Side-chain changes in a nanobody designed against an ArsD family protein

The target is an arsenic metallochaperone ArsD family protein from Listeria booriae, or possibly one domain of it.

Target sequence: MIKLTFFLDSRDSLKQSDEVELELFNSIFDKEFQESYLFVKEEQIVLDAFYLEDSLEPFLKNDEVIRLLKKDGSKALPITLQGEEIISTKKLPSVDDFSKIFDMGISVQYSDEG

The site combines a helical surface, bearing both acidic and hydrophobic side chains, with a short strand and neighbouring loops. The binder is a nanobody that meets it with framework residues and the three variable loops, CDR1, CDR2 and CDR3.

Starting binder sequence: DVQLVESGGGLVQPGGSLRLSCAASGRTGSIISMGWFRQAPGKEREFIGAIQLRKGLIVYALSEKGRFTISRDNSKNTLYLQMNSLRPEDTAVYYCAALARRPYTDGGERYWGQGTLVTVSS

In silico complex, binder last:
């Protein structure tokens, strides 16, 4: 089981992310991706995403997230955890980060060609 | 039901290239993803890569990054595998696979083609 938890600032600030990283972020929350991953790797993915603009409560329940917020304020976000381990701060995980998490090479294709 | 037919296999010299095709038919509108696997004699089936049809996301096994390219035609009923810089260890039967939605349950149903043989030898 792969567990990822995303602590995010706002949906508007998320849109300022790198285009490829944002597209990959959106894709992993798609049920079709998760079903395909189970098909290929025989391993479930569990995802949570919390937005500061929605509620502070999930953030307060995580000591490491709170420590980073005290240090850097909202600029610490996005923060991504795999299980309890922080794997990315201040930005979404890179394609290389996701490749390591899922043990796969990943390419995002834009469908202008088809 | 979904039917998958692979083509394009054959004999090629080391360093050469091949393009495999997989034509899908039947309940193609239910297909979630399509991919390529291979199996060499006496070895377990090995994942090569797959595409998520709705979003166009392509994933590859790390070992195949850079040499193999997956693409799909505009109809989204034919999947391609472009293989470059082929090596003798790429010799295997190559299988197309699809994951399709089940009408009554969560999750998908797996379909396989019959395979196409690729031989890389001098």
């Amino acid at each position: 089981m792969i567990k990822l938890t995303f602590f995010l600032d706002s949906r508007d600030s998320l849109k300022q992310s790198d285009e490829v990283e944002l597209e990959l972020f959106n894709s992993i929350f798609d049920k079709e991706f998760q079903e395909s991953y189970l098909f290929v790797k025989e391993e479930q993915i569990v995802l949570d995403a919390f937005y500061l603009e929605d509620s502070l409560e999930p953030f307060l329940k995580n000591d490491e997230v709170i420590r980073l917020l005290k240090k850097d304020g909202s600029k610490a976000l996005p923060i991504t955890l795999q299980g309890e381990e922080i794997i990315s701060t201040k930005k979404l995980p890179s394609v290389d980060d996701f490749s390591k998490i899922f043990d796969m090479g990943i390419s995002v294709q834009y469908s202008d060609e088809g | 039901d979904v039917q998958l037919v692979e083509s394009g296999g054959g004999l090629v010299q080391p360093g050469g290239s091949l393009r495999l095709s997989c034509a899908a038919s039947g309940r193609t509108g239910s297909i979630i993803s399509m991919g390529w696997f291979r199996q060499a004699p006496g070895k377990e089936r090995e994942f090569i890569g797959a595409i998520q049809l709705r979003k166009g996301l392509i994933v590859y096994a790390l070992s195949e990054k850079g040499r193999f390219t997956i693409s799909r035609d505009n109809s989204k009923n034919t999947l391609y595998l472009q293989m470059n810089s082929l090596r003798p260890e790429d010799t295997a039967v190559y299988y197309c696979a699809a994951l399709a939605r089940r009408p009554y349950t969560d999750g998908g149903e797996r379909y396989w083609g019959q395979g196409t043989l690729v031989t890389v030898s001098s």

Residues are numbered sequentially along each chain, without an antibody numbering scheme. All structures and binding effects here are computed, and only experiments could confirm them. Each variant is made from and compared with the reference, the best design so far, which at first is the starting binder.

1. The mutation p.Lys55Val replaces a CDR2 lysine that lies against target Ser27 and Asp30. It is predicted to be neutral, and the reference stays. The valine only grazes target Gln109, which suggests that the lysine's charge and reach contribute little.

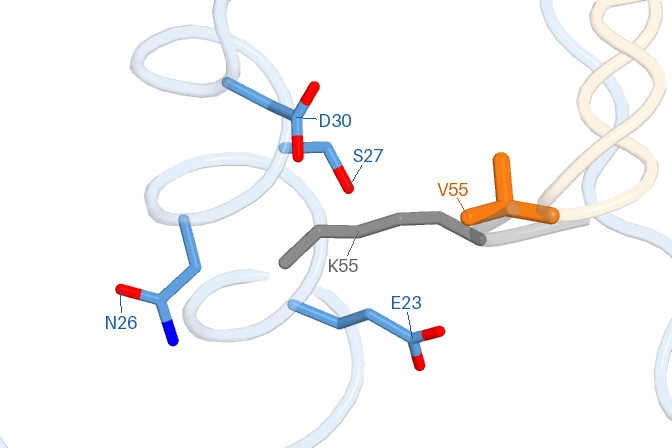
Close-up of p.Lys55Val, with the old side chain gray, the new one orange, and target Glu23, Asn26, Ser27 and Asp30 blue. These views use one predicted model apiece and draw its polar contacts as dashes; the text counts only contacts that most of the models share.

2. In p.Ser33Arg + p.Val59Ser, the binder gives up a CDR1 serine hydrogen-bonded to target Ser36 and a CDR2 valine touching target Met104. The variant is predicted to bind more weakly. No reliable bound arrangement emerges, so contacts cannot explain the loss or assign it to either mutation.

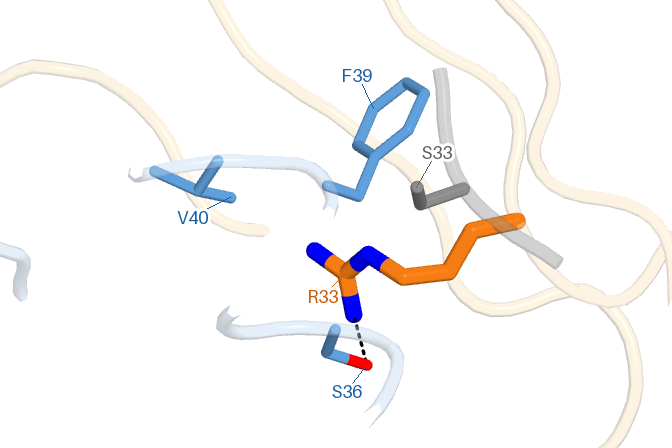
The p.Ser33Arg site with target Ser36, Phe39 and Val40.

3. The pair p.Gln52Val + p.Lys55Val changes a CDR2 glutamine resting on target Phe33, along with the lysine beside target Ser27 and Asp30. This variant is predicted to bind far more tightly and becomes the reference. Both valines keep those partners, and binder Trp112 gains contact with target Phe39. Since p.Lys55Val alone is predicted to be neutral, position 52 probably drives the gain, perhaps because a compact nonpolar group suits an aromatic ring better than an amide does.

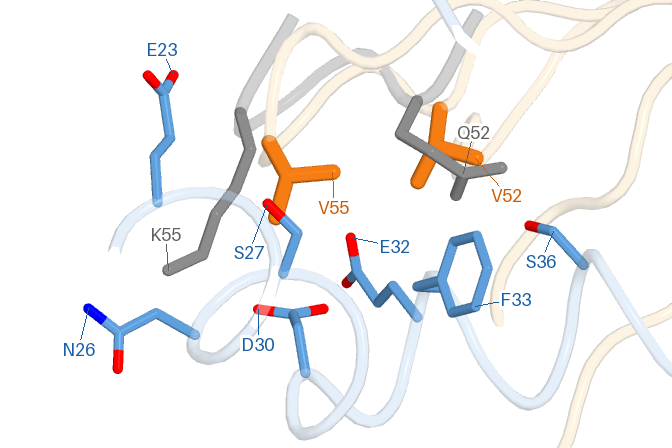
The mutations p.Gln52Val + p.Lys55Val, with target residues including Ser27, Asp30 and Phe33.

4. With p.Arg54Met + p.Arg110Ile, two binder arginines go: Arg54 forms salt bridges with target Asp30 and Glu32, while Arg110 in CDR3 leans on target Phe39. The pair is predicted to destabilize the complex. The methionine still touches target Glu32 and the isoleucine target Phe39, but binder Leu99 leaves that ring. The lost salt bridges are a plausible cause, although the two effects are not separated.

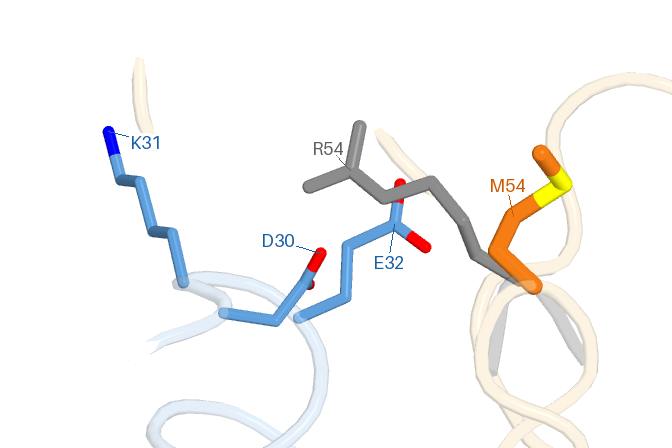
View of p.Arg54Met beside target Asp30, Lys31 and Glu32.

5. Next, p.Val59Phe + p.Ala98Val enlarges the valine on target Met104 and a CDR3 alanine that just reaches target Phe39. Predicted binding is about the same, and neither mutation is kept. Binder Phe59 spreads across target Phe33, Ser36, Val40 and Met104, whereas binder Val98 has no stable partner. There appears to be room for a ring at position 59, but added contact need not mean added affinity.

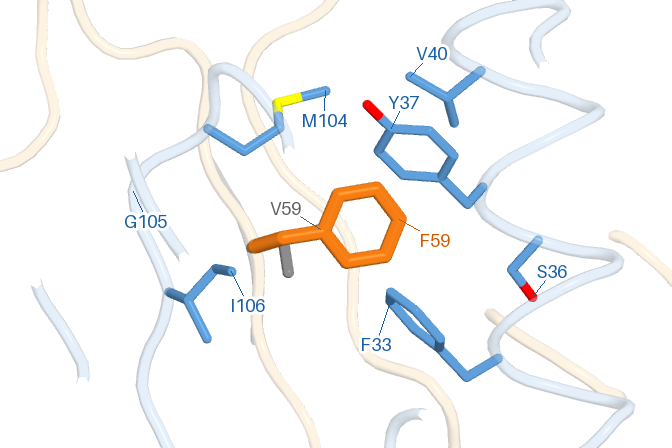
The p.Val59Phe site among target residues including Phe33, Ser36, Val40 and Met104.

6. The variant p.Val52Asn + p.Leu57His alters the valine on target Phe33 and a CDR2 leucine nestled among target Leu24, Phe33, Ile106 and Val108. It is predicted to be strongly deleterious. The binder sits differently, its asparagine hydrogen-bonding to target Glu35 and its histidine to target Glu32. These polar contacts seem a poor exchange for a buried hydrophobic cluster.

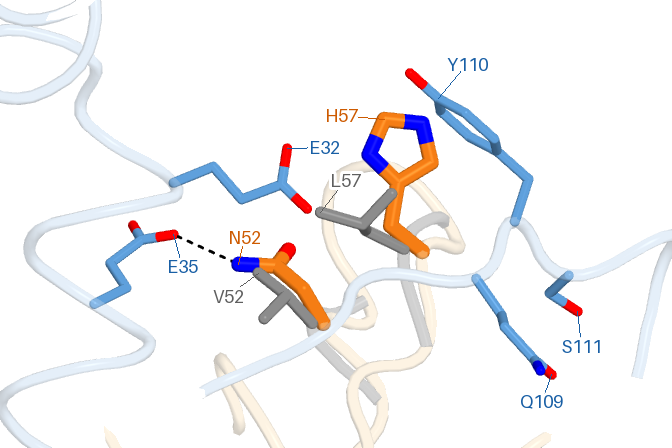
View of p.Val52Asn + p.Leu57His with target Glu32, Glu35 and Gln109, the old binder overlaid on the new pose.

7. In p.Val55Ala + p.Leu99Trp, the valine against target Ser27 and Asp30 shrinks, and a CDR3 leucine against target Glu35 and Phe39 grows. Much weaker binding is predicted. The alanine merely skims target Glu23 and Ser27, and the tryptophan lies on target Ser36. Binder Val52 and Arg54 also lose their packing against target Phe33 and Glu32, respectively. The bulky indole may displace the binder, though the alanine could share responsibility.

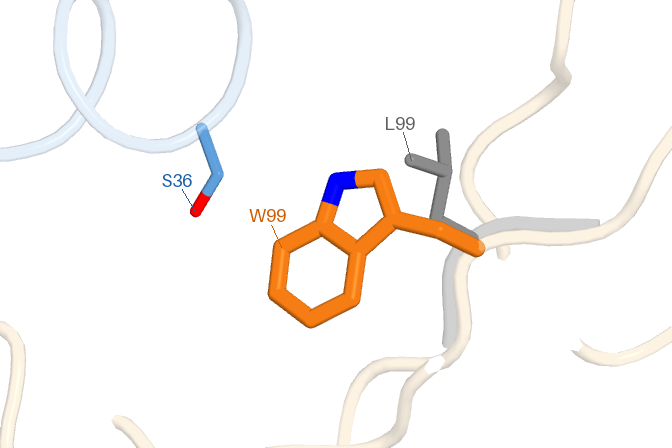
The p.Leu99Trp site and target Ser36, with the old binder overlaid on the new pose.

8. On its own, p.Arg54Leu removes the arginine paired with target Asp30 and Glu32. The variant is predicted to bind more weakly. Leucine keeps contact with target Glu32 but cannot form salt bridges, so positive charge is probably what this acidic patch rewards.

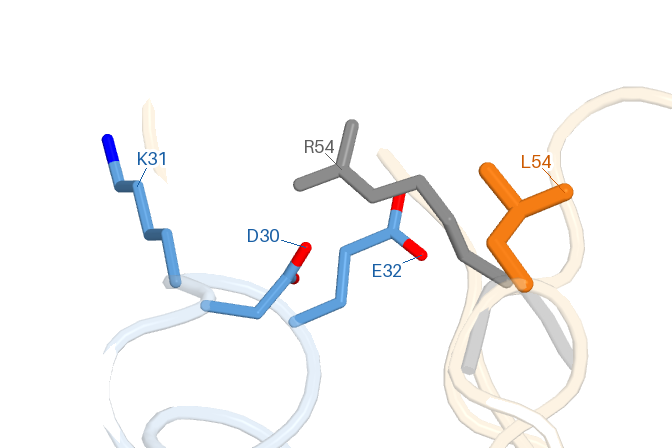
Close-up of p.Arg54Leu with target Asp30, Lys31 and Glu32.

9. The single mutation p.Leu57Gln puts an amide where leucine contacts target Leu24, Phe33, Ile106 and Val108. It is predicted to destabilize the complex greatly. Glutamine hydrogen-bonds to target Ser27 instead, while binder Val55 loses target Ser27 and Asp30, and binder Phe37 loses target Phe39. The leucine thus seems to be a hydrophobic anchor that also holds other contacts in place.

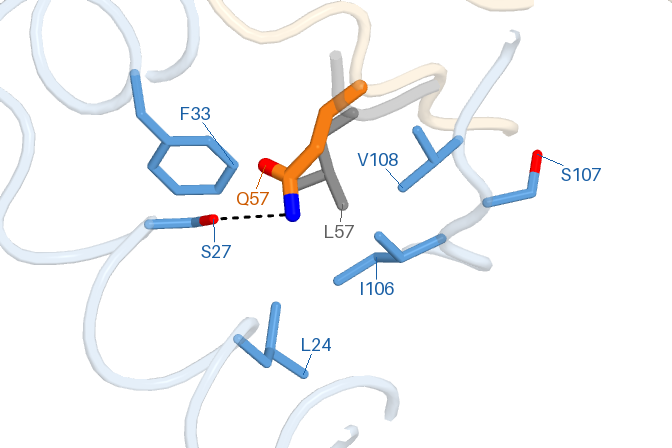
The p.Leu57Gln site with target residues including Leu24, Ser27, Phe33 and Ile106.

10. Two histidines enter with p.Val52His + p.Arg54His, replacing the valine on target Phe33 and the arginine bridging target Asp30 and Glu32. The result is predicted to bind far more weakly. The complex cannot be modelled with confidence, which leaves the new contacts unknown. Histidine is larger and more polar than valine, and mostly uncharged at neutral pH, so it may suit neither position.

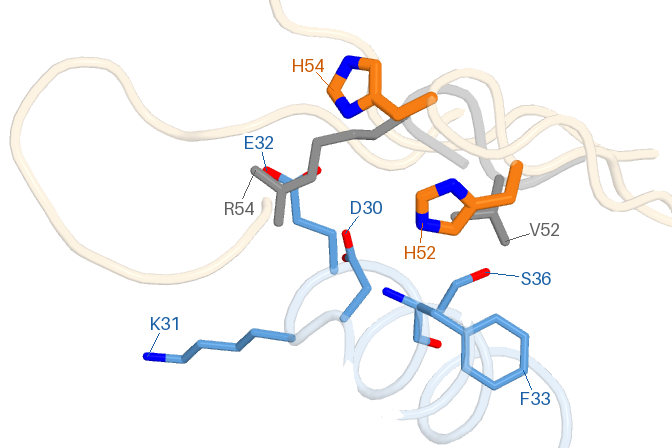
Both sites of p.Val52His + p.Arg54His, with target residues including Asp30, Glu32 and Phe33.

11. With p.Val55Ser, a small polar residue replaces the valine adjoining target Ser27 and Asp30. The change is predicted to be deleterious. Serine retains only a faint contact with target Ser27. Given that lysine and valine fare alike, this position may simply need enough aliphatic bulk.

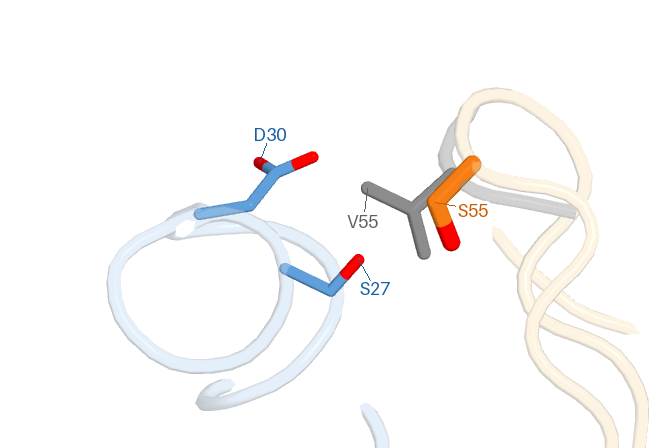
View of p.Val55Ser next to target Ser27 and Asp30.

12. The pair p.Leu57Asp + p.Ile58Val changes the leucine in the cluster around target Phe33, and an isoleucine that touches target Gln109 and shares a backbone hydrogen bond with target Ser107. Binding is predicted to weaken. The aspartate hydrogen-bonds to target Ser27 and keeps only target Val108 from the cluster, while the valine preserves the backbone bond. Binder Val59 gains target Phe33 and Ile106, and binder Tyr60 also reaches the latter, which may partly offset the leucine's absence.

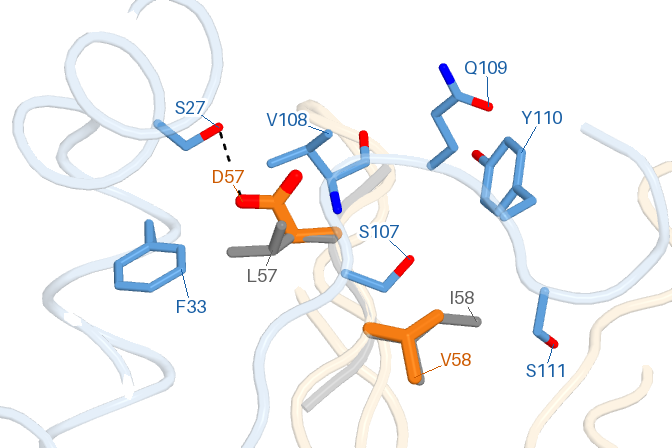
The mutations p.Leu57Asp + p.Ile58Val, with target residues including Ser27, Ser107, Val108 and Gln109.

13. In CDR3, p.Gly108Val adds a side chain where glycine has no lasting contact with the target. The mutation is predicted to be beneficial and joins the reference. The valine only brushes target Glu35, and binder Arg101 now approaches the like-charged target Lys31. These contacts hardly explain the gain; reduced loop flexibility is one possibility.

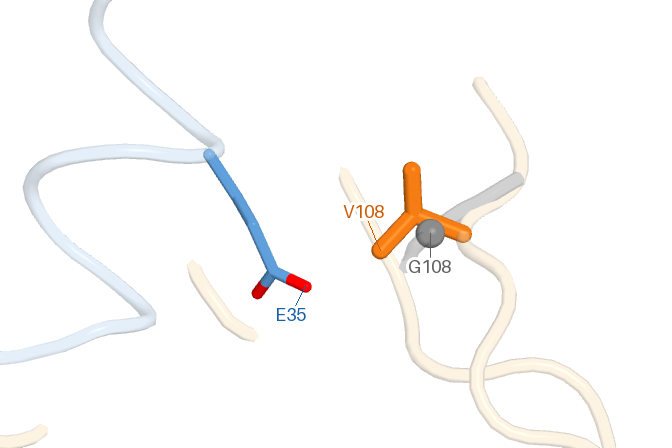
Close-up of p.Gly108Val with target Glu35.

14. Nearby, p.Arg110Pro replaces the arginine lying against target Phe39. It is predicted to stabilize the complex, and this variant becomes the reference. Proline keeps the ring contact, while binder Leu99 shifts from target Glu35 to Ser36. Because proline restricts the backbone, it may help hold CDR3 in its bound shape.

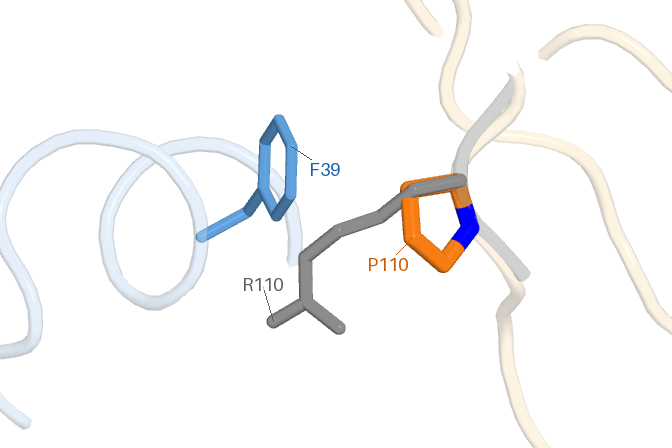
The p.Arg110Pro site beside target Phe39.

15. The mutation p.Ser33Glu lengthens and charges the residue hydrogen-bonded to target Ser36. The variant is predicted to bind more weakly. Glutamate touches that serine without the bond; binder Ala97 gains target Phe39, but binder Val52 and Leu99 lose target Glu32 and Ser36, respectively. A small hydroxyl probably fits here better than a carboxylate, which is costly to remove from water.

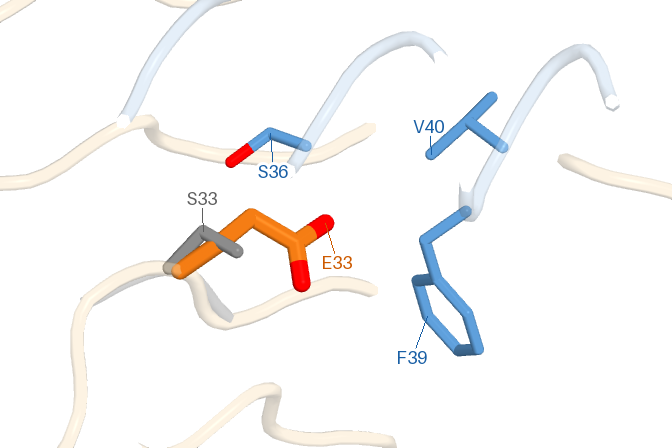
View of p.Ser33Glu with target Ser36, Phe39 and Val40.

16. In p.Arg54Ile + p.Gly56Met, the arginine paired with target Asp30 and Glu32 changes together with a CDR2 glycine lightly touching target Ser107, Val108 and Gln109. The combination is predicted to be deleterious. Methionine contacts target Glu23, Gln109 and Tyr110 and adds a backbone hydrogen bond to that glutamine, while binder Leu57 trades target Ile106 for Ser27. Isoleucine rests on target Glu32 without salt bridges, a loss that may outweigh the additions.

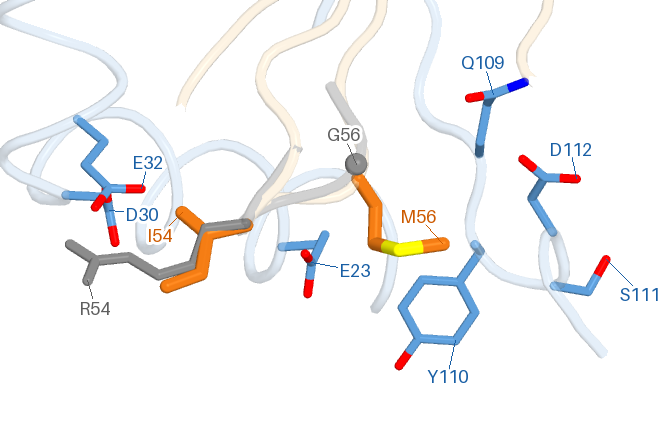
Both sites of p.Arg54Ile + p.Gly56Met, with target residues including Asp30, Glu32, Gln109 and Tyr110.

17. The variant p.Gly56Ile + p.Val108Tyr enlarges the same glycine by the target strand and the binder valine that now rests on target Glu35. It is predicted to destabilize the complex. Isoleucine makes a backbone hydrogen bond with target Gln109, and tyrosine contacts target Lys31 and Glu35. Binder Val52 loses target Glu32, binder Leu99 loses target Ser36, and binder Leu57 again trades target Ile106 for Ser27. That recurring shift hints that bulk at position 56 disturbs the leucine, although neither mutation is tested alone.

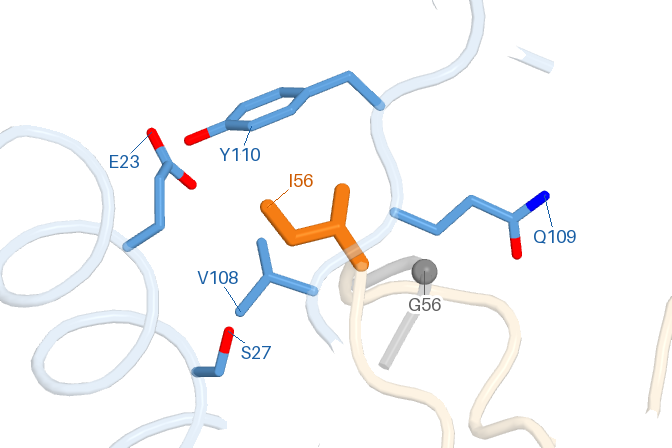
The p.Gly56Ile site with target residues including Ser27, Val108 and Gln109.

18. With p.Val59Asp, a carboxylate replaces the valine against target Met104. Weaker binding is predicted. Aspartate keeps that contact and forms a salt bridge with target Lys41, and binder Tyr60 and Lys65 gain contacts on the target strand. However, binder Phe47, Leu57 and Leu62 lose target Met104, Ile106 and Asp103, respectively. The ion pair apparently does not repay the cost of placing a charge in hydrophobic surroundings.

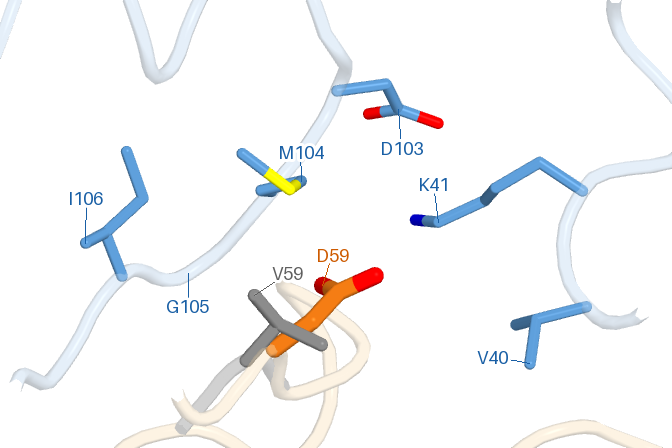
Close-up of p.Val59Asp with target residues including Val40, Lys41 and Met104.

The best design overall is variant 14, carrying p.Gln52Val + p.Lys55Val + p.Gly108Val + p.Arg110Pro. It is predicted to bind far more tightly than the starting binder, and its interface is modelled with confidence.

Final binder sequence: DVQLVESGGGLVQPGGSLRLSCAASGRTGSIISMGWFRQAPGKEREFIGAIVLRVGLIVYALSEKGRFTISRDNSKNTLYLQMNSLRPEDTAVYYCAALARRPYTDGVEPYWGQGTLVTVSS

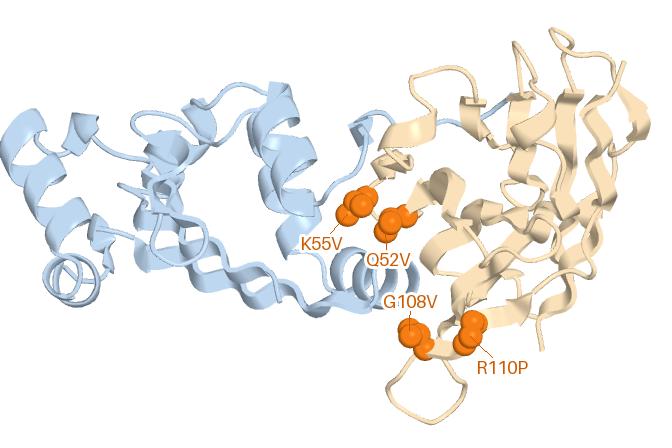
The whole final complex, with the target pale blue, the binder pale orange, and side chains that differ from the start as orange spheres.

Against this target, the predictions favor a hydrophobic CDR2 core: a compact valine at binder position 52 on target Phe33, and leucine at 57 among target Phe33, Ile106 and Val108. They also favor some aliphatic bulk at binder position 55 and a nonpolar residue at 59 facing target Met104. Alongside, binder Ile58 and Tyr60 make backbone hydrogen bonds with target Ser107 and Gly105.

The preferred polar contacts are specific: arginine at binder position 54 for target Asp30 and Glu32, and serine at 33 for target Ser36. In CDR3, valine at 108 and proline at 110 are favored, possibly for the loop shape they impose, and binder Phe37, Leu99, Pro110 and Trp112 together surround target Phe39.

The predictions argue against polar or charged residues in the hydrophobic core, removal of the charge at binder position 54, and long charged side chains at 33. Large residues at binder positions 56, 99 and 108 are also suspect, though that evidence comes only from paired mutations.